# Reading a nanobody interface on an archaeal acyl-CoA thioesterase

The target was an archaeal acyl-CoA thioesterase, from a class of enzymes that cleave acyl groups from coenzyme A. Its binding site centred on two helices that presented a largely hydrophobic surface to a nanobody. Every structure and binding effect described here was computed rather than measured.

Target sequence: MQSHFMNEFVYKYRVAWVDTDALGVMHFSNYFRICERTEEEFMRAIGLSFDPSHKVSLPRVKAECTFKYPLRYNDEAIITMKLKEIGRKHMKYSFEIKNASNDIISASCEIVVVAINDQFKSIELPNELIYKIKSFFNEN

Starting nanobody: QLQLVESGGGLVQAGGSMRLSCAASGTSDIVLMGWHRQAPGKQRELVAKIIDKATAYDDSVKGRFTISRDNTKNTVYLQMNSLKVEDTAVYYCAATLPDDSATRYWGQGTQVTVSS

Predicted starting complex, target first:
């Protein structure tokens, strides 16, 4: 029987003028920005604040989106984030991006982050981060 | 030694409301708090959970139940509105500590009975 590590975090975002191209549709690159914004809001919501004194960085090492239907200026996007994987040194998030007014899925995305130190060597994820992430997403 | 004490359960008519409380004592720096329930003959299931300001709900209670936390009192609440007969269960408070997300501490439970 498979154990699901999934619960979800939902973020709402209204497409701005600056997000769109000349035809009024969201530029593909901004889908990655709203995924990152969703993760940032989640981290803030669970009480993890940025601390520049920490010597751990979480660079994005892979990001992909499959684009299915455009978002347009002034659409409200609903972004649903789930934890797909958590390992000793990495996390993978999935994102479903949906138009709130018509319930159409606009994109499905995945982002992988890894922990590194200030010498760009991979290290283990901080225990506090693992603990809070697992506690929120991996409740069984 | 962490202790969790639930209160607020009882009998309520369908469509009514009830608020459960869970007070944590004996220390600690509690990170996750939440509510599970166990109906007769069923397994214990997660109802709602909270870490700081982040909340999550089972689909069966979303929009009807609200979890909240008072960190100054180490107390978690479950406001239950629009109660249904199928919400009848023993409700258990749960908590996890900062250094071990796999270990869950439980209260003794409080009975909630929804009559039609």
């Amino acid at each position: 029987m498979q154990s699901h590590f999934m619960n979800e975090f939902v973020y709402k975002y209204r497409v701005a003028w600056v997000d769109t191209d000349a035809l009024g549709v969201m530029h593909f690159s901004n889908y990655f920005r709203i995924c990152e914004r969703t993760e940032e809001e989640f981290m803030r919501a669970i009480g993890l604040s940025f601390d520049p004194s920490h010597k751990v960085s979480l660079p994005r090492v892979k990001a992909e989106c499959t684009f299915k239907y455009p978002l347009r200026y002034n659409d409200e996007a609903i972004i649903t984030m789930k934890l797909k994987e958590i390992g000793r040194k990495h996390m993978k998030y999935s994102f479903e991006i949906k138009n709130a007014s018509n319930d159409i899925i606009s994109a499905s995305c995945e982002i992988v982050v890894v922990a590194i130190n200030d010498q760009f060597k991979s290290i283990e994820l901080p225990n506090e981060l693992i603990y809070k992430i697992k506690s929120f997403f991996n409740e069984n | 030694q962490l202790q969790l004490v639930e209160s607020g359960g009882g009998l309520v008519q369908a469509g009514g409301s009830m608020r459960l409380s869970c007070a944590a004592s004996g220390t600690s720096d509690i990170v996750l708090m939440g509510w599970h329930r166990q109906a007769p003959g069923k397994q214990r299931e997660l109802v709602a959970k909270i870490i700081d300001k982040a909340t999550a709900y089972d689909d069966s209670v979303k929009g009807r139940f609200t979890i909240s936390r008072d960190n100054t009192k180490n107390t978690v609440y479950l406001q239950m509105n629009s109660l249904k007969v199928e919400d009848t269960a023993v409700y258990y408070c749960a908590a996890t500590l900062p250094d071990d997300s796999a270990t869950r501490y439980w209260g003794q439970g409080t009975q909630v009975t929804v009559s039609s």

Residues were numbered sequentially along each chain, without an antibody numbering scheme. At the start, the nanobody's CDR2 loop lay against target Ala45, Ile46 and Phe136, while CDR1 and CDR3 met the helix around target Tyr131. Each round made one replacement in the parent, meaning the best design up to that point.

## CDR2 and its flanking loops

In round 1, the Ile51→Thr variant was predicted to perform far worse against the target than the parent. The isoleucine had nestled among target Ile46, Lys132, Ser135 and Phe136, and the variant could not be placed reliably. Threonine is shorter and carries a hydroxyl, probably a poor match for this greasy patch.

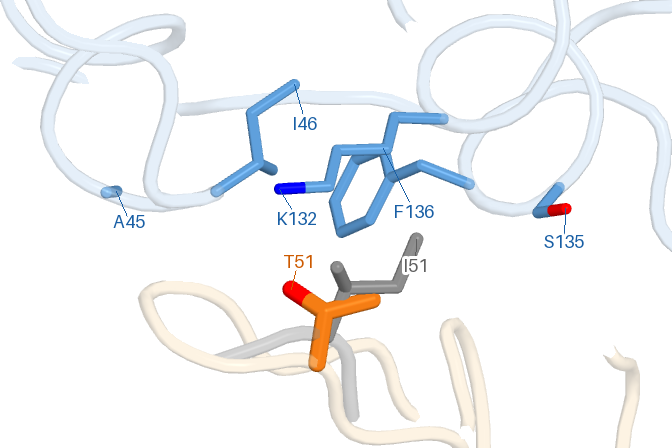
Ile51→Thr laid onto the parent's pose near target Ile46, Lys132 and Phe136, with the old side chain gray, the new one orange and target residues blue. Dashes in these pictures mark polar contacts in a single prediction; the text goes by what most predictions agree on, which may be fewer bonds.

Round 2 put Arg104→Pro into CDR3, and predicted binding went down. Arginine had only grazed target Asn140, while proline made no lasting contact. With so little contact to lose, proline's restricted backbone may have contributed to the cost.

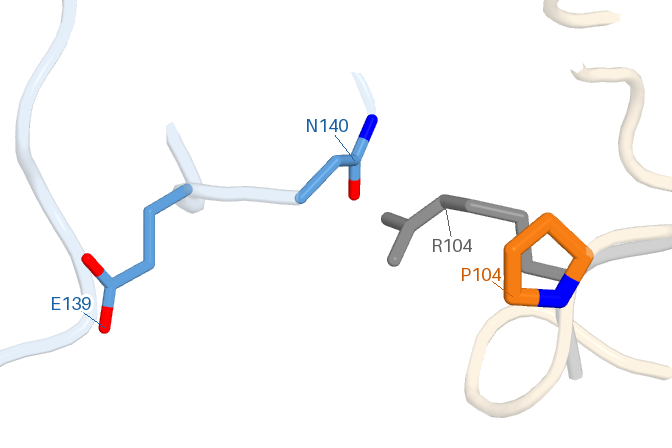
Arg104→Pro beside target Glu139 and Asn140.

Against the parent, Ile51→Tyr in round 3 lost heavily on modelled binding. No dependable bound arrangement emerged. A large ring with a polar tip may not have fitted the space isoleucine filled between target Ile46 and Phe136.

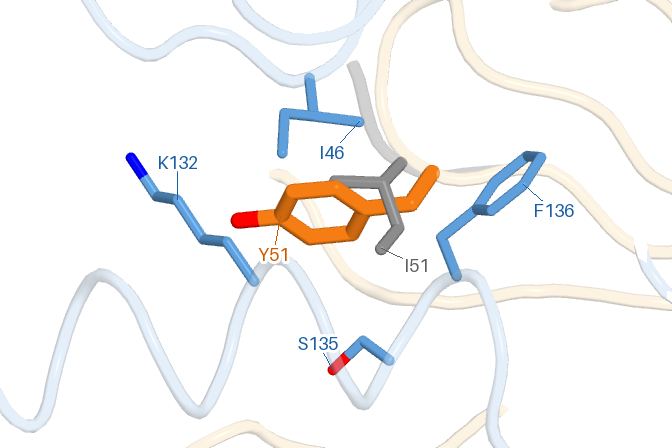
Ile51→Tyr with target Ile46, Lys132, Ser135 and Phe136.

The Leu32→Ile variant of round 4 was predicted to perform worse than the parent. This CDR1 leucine had rested on target Ser135, whereas the variant's placement was uncertain. The two side chains are the same size, which suggested that shape mattered here.

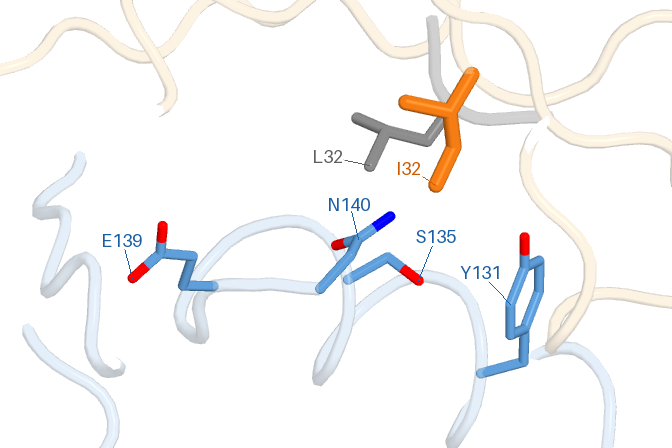
Leu32→Ile near target Tyr131, Ser135 and Asn140.

Round 5 brought Asp52→Glu to CDR2, and computed binding stayed about level. Glutamate still lay against target Ile46 but gave up aspartate's packing on target Gly47 and the hydrogen bond to its backbone. Meanwhile, binder Arg104 settled against target Asn140 and bonded to its backbone, perhaps compensating. The starting design remained the parent.

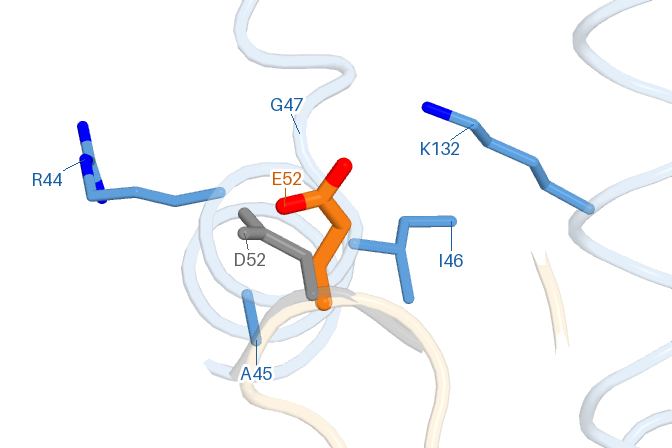
Asp52→Glu with target Ile46, Gly47 and Lys132.

## The far end of CDR2

In round 6, Asp58→Met likely beat the parent on predicted binding. Aspartate had made no consistent contact, but methionine reached target Ser3, near the N-terminus. Its neighbours engaged too: binder Tyr57 formed a backbone-to-backbone hydrogen bond with target Met6, and binder Asp59 formed one with target His4 while leaning on Ser3.

A flexible, uncharged side chain plausibly let these stretches of chain lie together, outweighing the lost packing of binder Asp52 on target Gly47. The Met58 design became the parent.

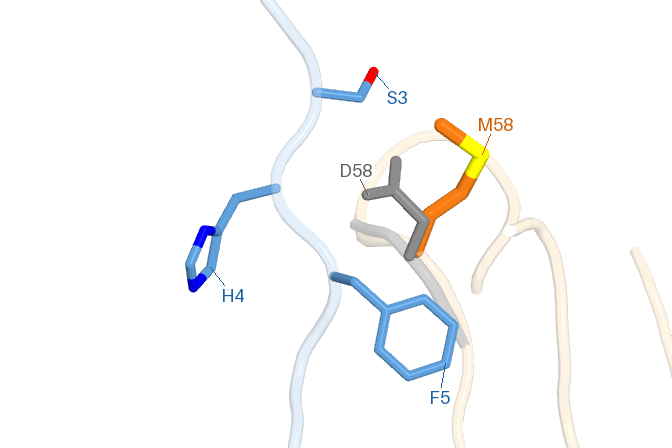
Asp58→Met beside target Ser3, His4 and Phe5.

## Around the target's Ser135

Round 7's Leu32→Met variant was expected to bind less well than this new parent. Leucine now only brushed target Ser135. Methionine sat against it more fully, and binder Asp52 and Asp99 picked up contacts with target Gly47 and Tyr131, respectively. However, binder Asp59 lost packing on target Ser3 and a hydrogen bond to His4, so the closer local fit may have come at the N-terminal contacts' expense.

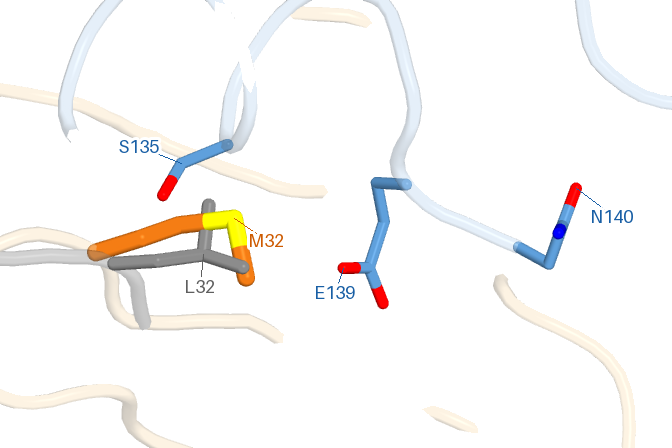
Leu32→Met near target Ser135, Glu139 and Asn140.

With Ile51→Asp in round 8, predicted binding fell sharply. The variant had no convincing position on the target. Burying a carboxylate beside target Ile46 and Phe136 would mean stripping away its water, a cost that nearby target Lys132 apparently could not repay.

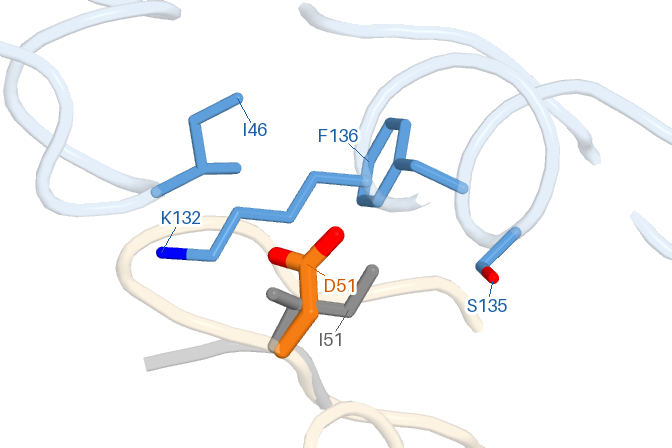
Ile51→Asp laid onto the parent's pose among target Ile46, Lys132, Ser135 and Phe136.

Leu32→Val, in round 9, likely lost to the parent on computed binding. Valine skimmed target Ser135 much as leucine had, so the local contact explained little. Elsewhere, binder Leu46 and Lys49 came off target Phe5, and binder Val31 left target Lys132. New contacts from binder Asp52 to target Gly47 and binder Ala54 to target Ile46 seemed not to make up the difference.

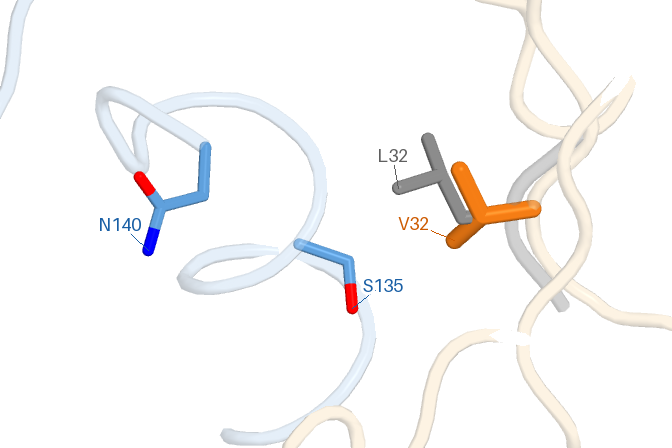
Leu32→Val with target Ser135 and Asn140.

In round 10, the Leu32→His variant was predicted to perform far worse than the parent, and it yielded no trustworthy complex. Leucine's faint contact with target Ser135 could hardly account for such a drop. Leucine may instead have supported the loop's shape in a way that a polar ring could not.

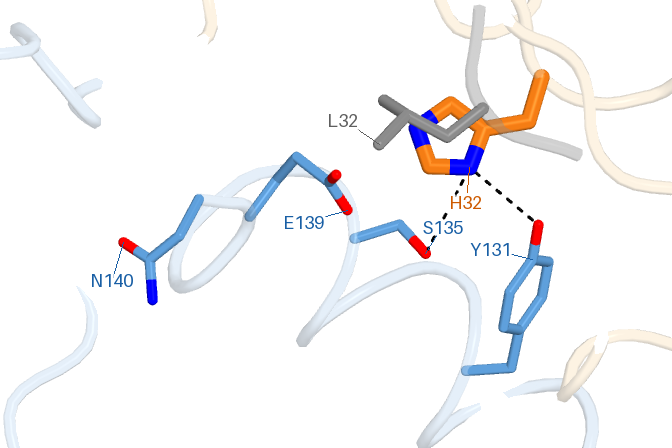
Leu32→His near target Tyr131, Ser135 and Glu139.

## The lysines of CDR2

Round 11 introduced Lys53→Phe, and modelled binding declined. Both residues lay against target Ala45 and shared a backbone hydrogen bond with it, so the ring found no new partner. Binder Asp52 gained a salt bridge to target Lys132, but binder Asp59 lost packing on target Ser3 and a hydrogen bond to His4. As in round 7, loosening the N-terminal segment may have been the greater effect.

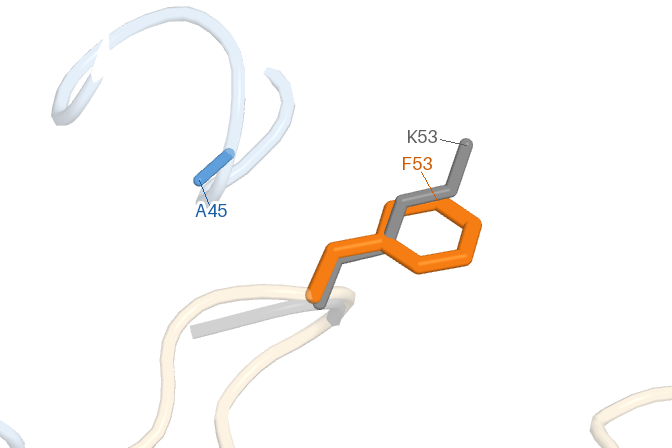
Lys53→Phe beside target Ala45.

Against the parent, Lys49→Ser in round 12 lost by a wide margin on predicted binding. Lysine had stretched along target Phe5 and Phe136, hydrogen bonding to Asn7 and the backbones of Ser135 and Phe136. Serine scarcely reached Asn7 and Phe136.

Although binder Thr96 gained a hydrogen bond to target Ser135, binder Leu46 and Ala56 left target Phe5, and binder Tyr57 lost its bond to target Met6. Lysine's length and amino group appeared to tie the two regions of the site together.

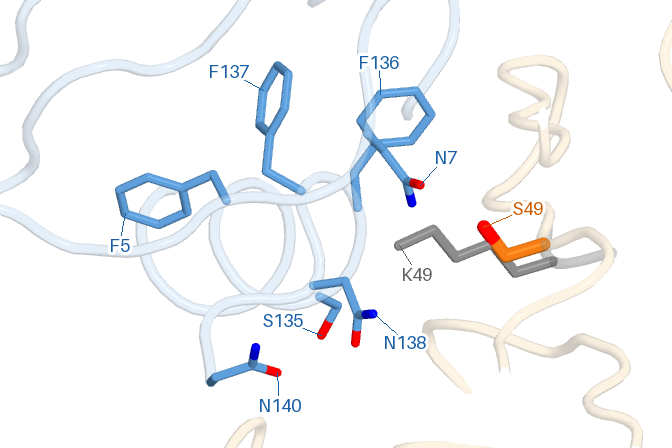
Lys49→Ser with target Phe5, Asn7, Ser135 and Phe136.

## CDR1 and CDR3 near the target's C-terminus

The Val31→Leu variant of round 13 was predicted to outperform the parent. Valine had touched target Tyr131 and Lys132, while leucine in this model rested only on Lys132. The contacts did not explain the gain, though a longer hydrocarbon side chain might cover lysine's nonpolar stem better. Leu31 was carried forward alongside Met58.

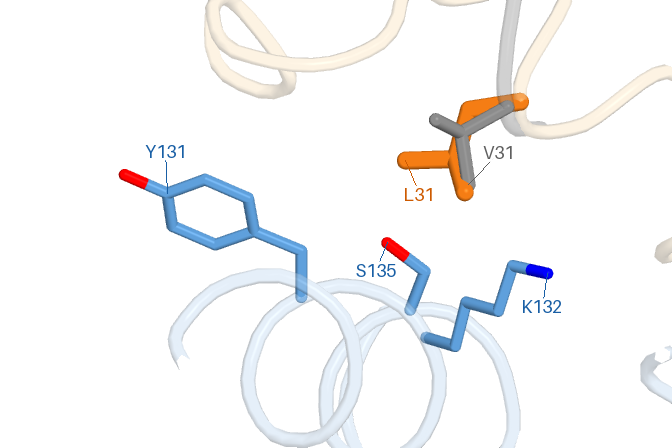
Val31→Leu beside target Tyr131, Lys132 and Ser135.

Round 14 tried Arg104→Lys, and computed binding was essentially flat. Both side chains hydrogen bonded to the backbone of target Asn140, and lysine added some packing there. Either long, positive residue seemed adequate, and the parent kept its arginine.

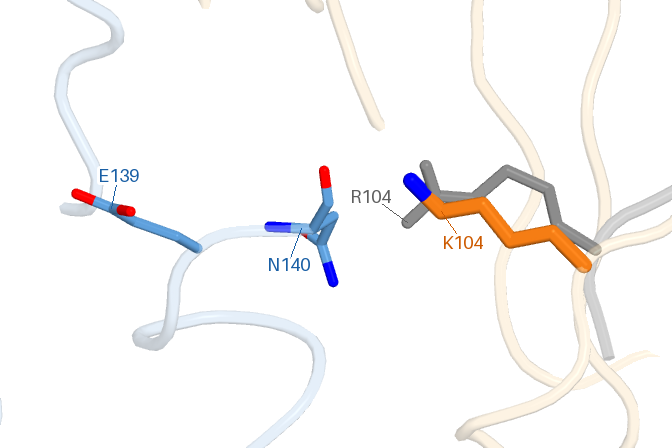
Arg104→Lys with target Glu139 and Asn140.

## Along the face of CDR2

In round 15, Tyr57→Trp lost badly to the parent on modelled binding. Tyrosine had engaged target Met6 through its backbone, and the variant could not be positioned with confidence. Tryptophan offers the same backbone atoms, so its bulkier ring may have disturbed the local conformation that presented them.

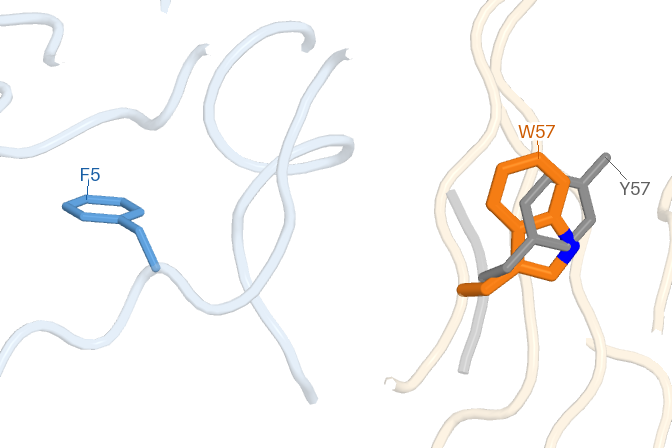
Tyr57→Trp near target Phe5.

Round 16's Ile51→Leu variant was predicted to perform better than the parent. Leucine kept the packing on target Ile46, Lys132 and Phe136 but dropped Ser135. Binder Asp52 also lost its hydrogen bond to target Gly47, and binder Ala54 its packing on target Ala45. Those losses offered no reason for a gain, but leucine's branching may have fitted the same hydrophobic volume in more comfortably. This variant became the parent.

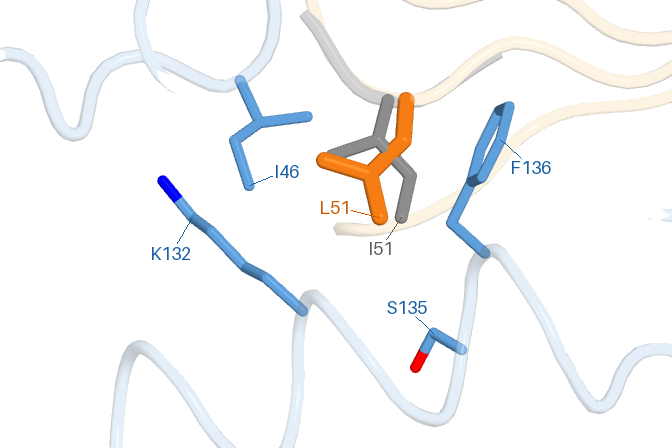
Ile51→Leu among target Ile46, Lys132, Ser135 and Phe136.

With Lys49→Gly in round 17, predicted binding dropped steeply, and no reliable complex formed in the model. Glycine had no side chain to lay across target Phe5 and Phe136 or to bond with Asn7 and the Phe136 backbone. Like serine, it presumably could not span the site.

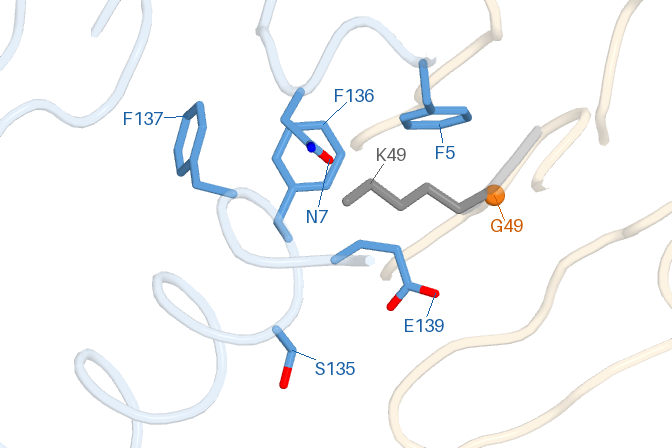
Lys49→Gly laid onto the parent's pose near target Phe5, Asn7 and Phe136.

## The whole interface

The best design carried Val31→Leu + Ile51→Leu + Asp58→Met and was predicted to bind far better than the start. In its confidently modelled interface, Leu31 lay against target Tyr131, Lys132 and Ser135. The nanobody's framework contributed too, with Asp59 and Ser60 hydrogen bonding to target Ser3, and Lys62 forming a salt bridge with target Glu8.

Final nanobody: QLQLVESGGGLVQAGGSMRLSCAASGTSDILLMGWHRQAPGKQRELVAKILDKATAYMDSVKGRFTISRDNTKNTVYLQMNSLKVEDTAVYYCAATLPDDSATRYWGQGTQVTVSS

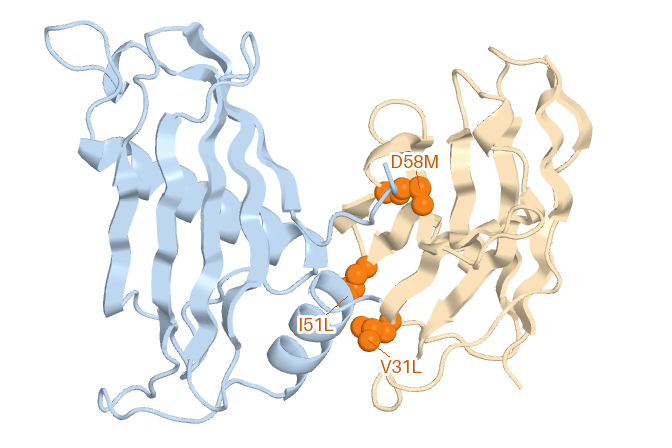
The final complex, with the target pale blue, the binder pale orange and side chains that differ from the start as orange spheres.

The predictions favored a binder that held both the target's helices and its N-terminal segment. Binder position 51 called for a medium-sized aliphatic side chain, preferably leucine, against target Ile46 and Phe136, while Lys49 supplied the reach and hydrogen bonds to span the site. Methionine was preferred to aspartate at binder position 58, and leucine to valine at 31. Position 52 accepted either acidic residue, and 104 either arginine or lysine.

On the binder, the predictions argued against polar or bulky residues at 51, very short ones at 49, phenylalanine at 53, tryptophan at 57 and proline at 104. They also favored keeping Leu32, which outperformed every alternative tried despite its light contact with the target.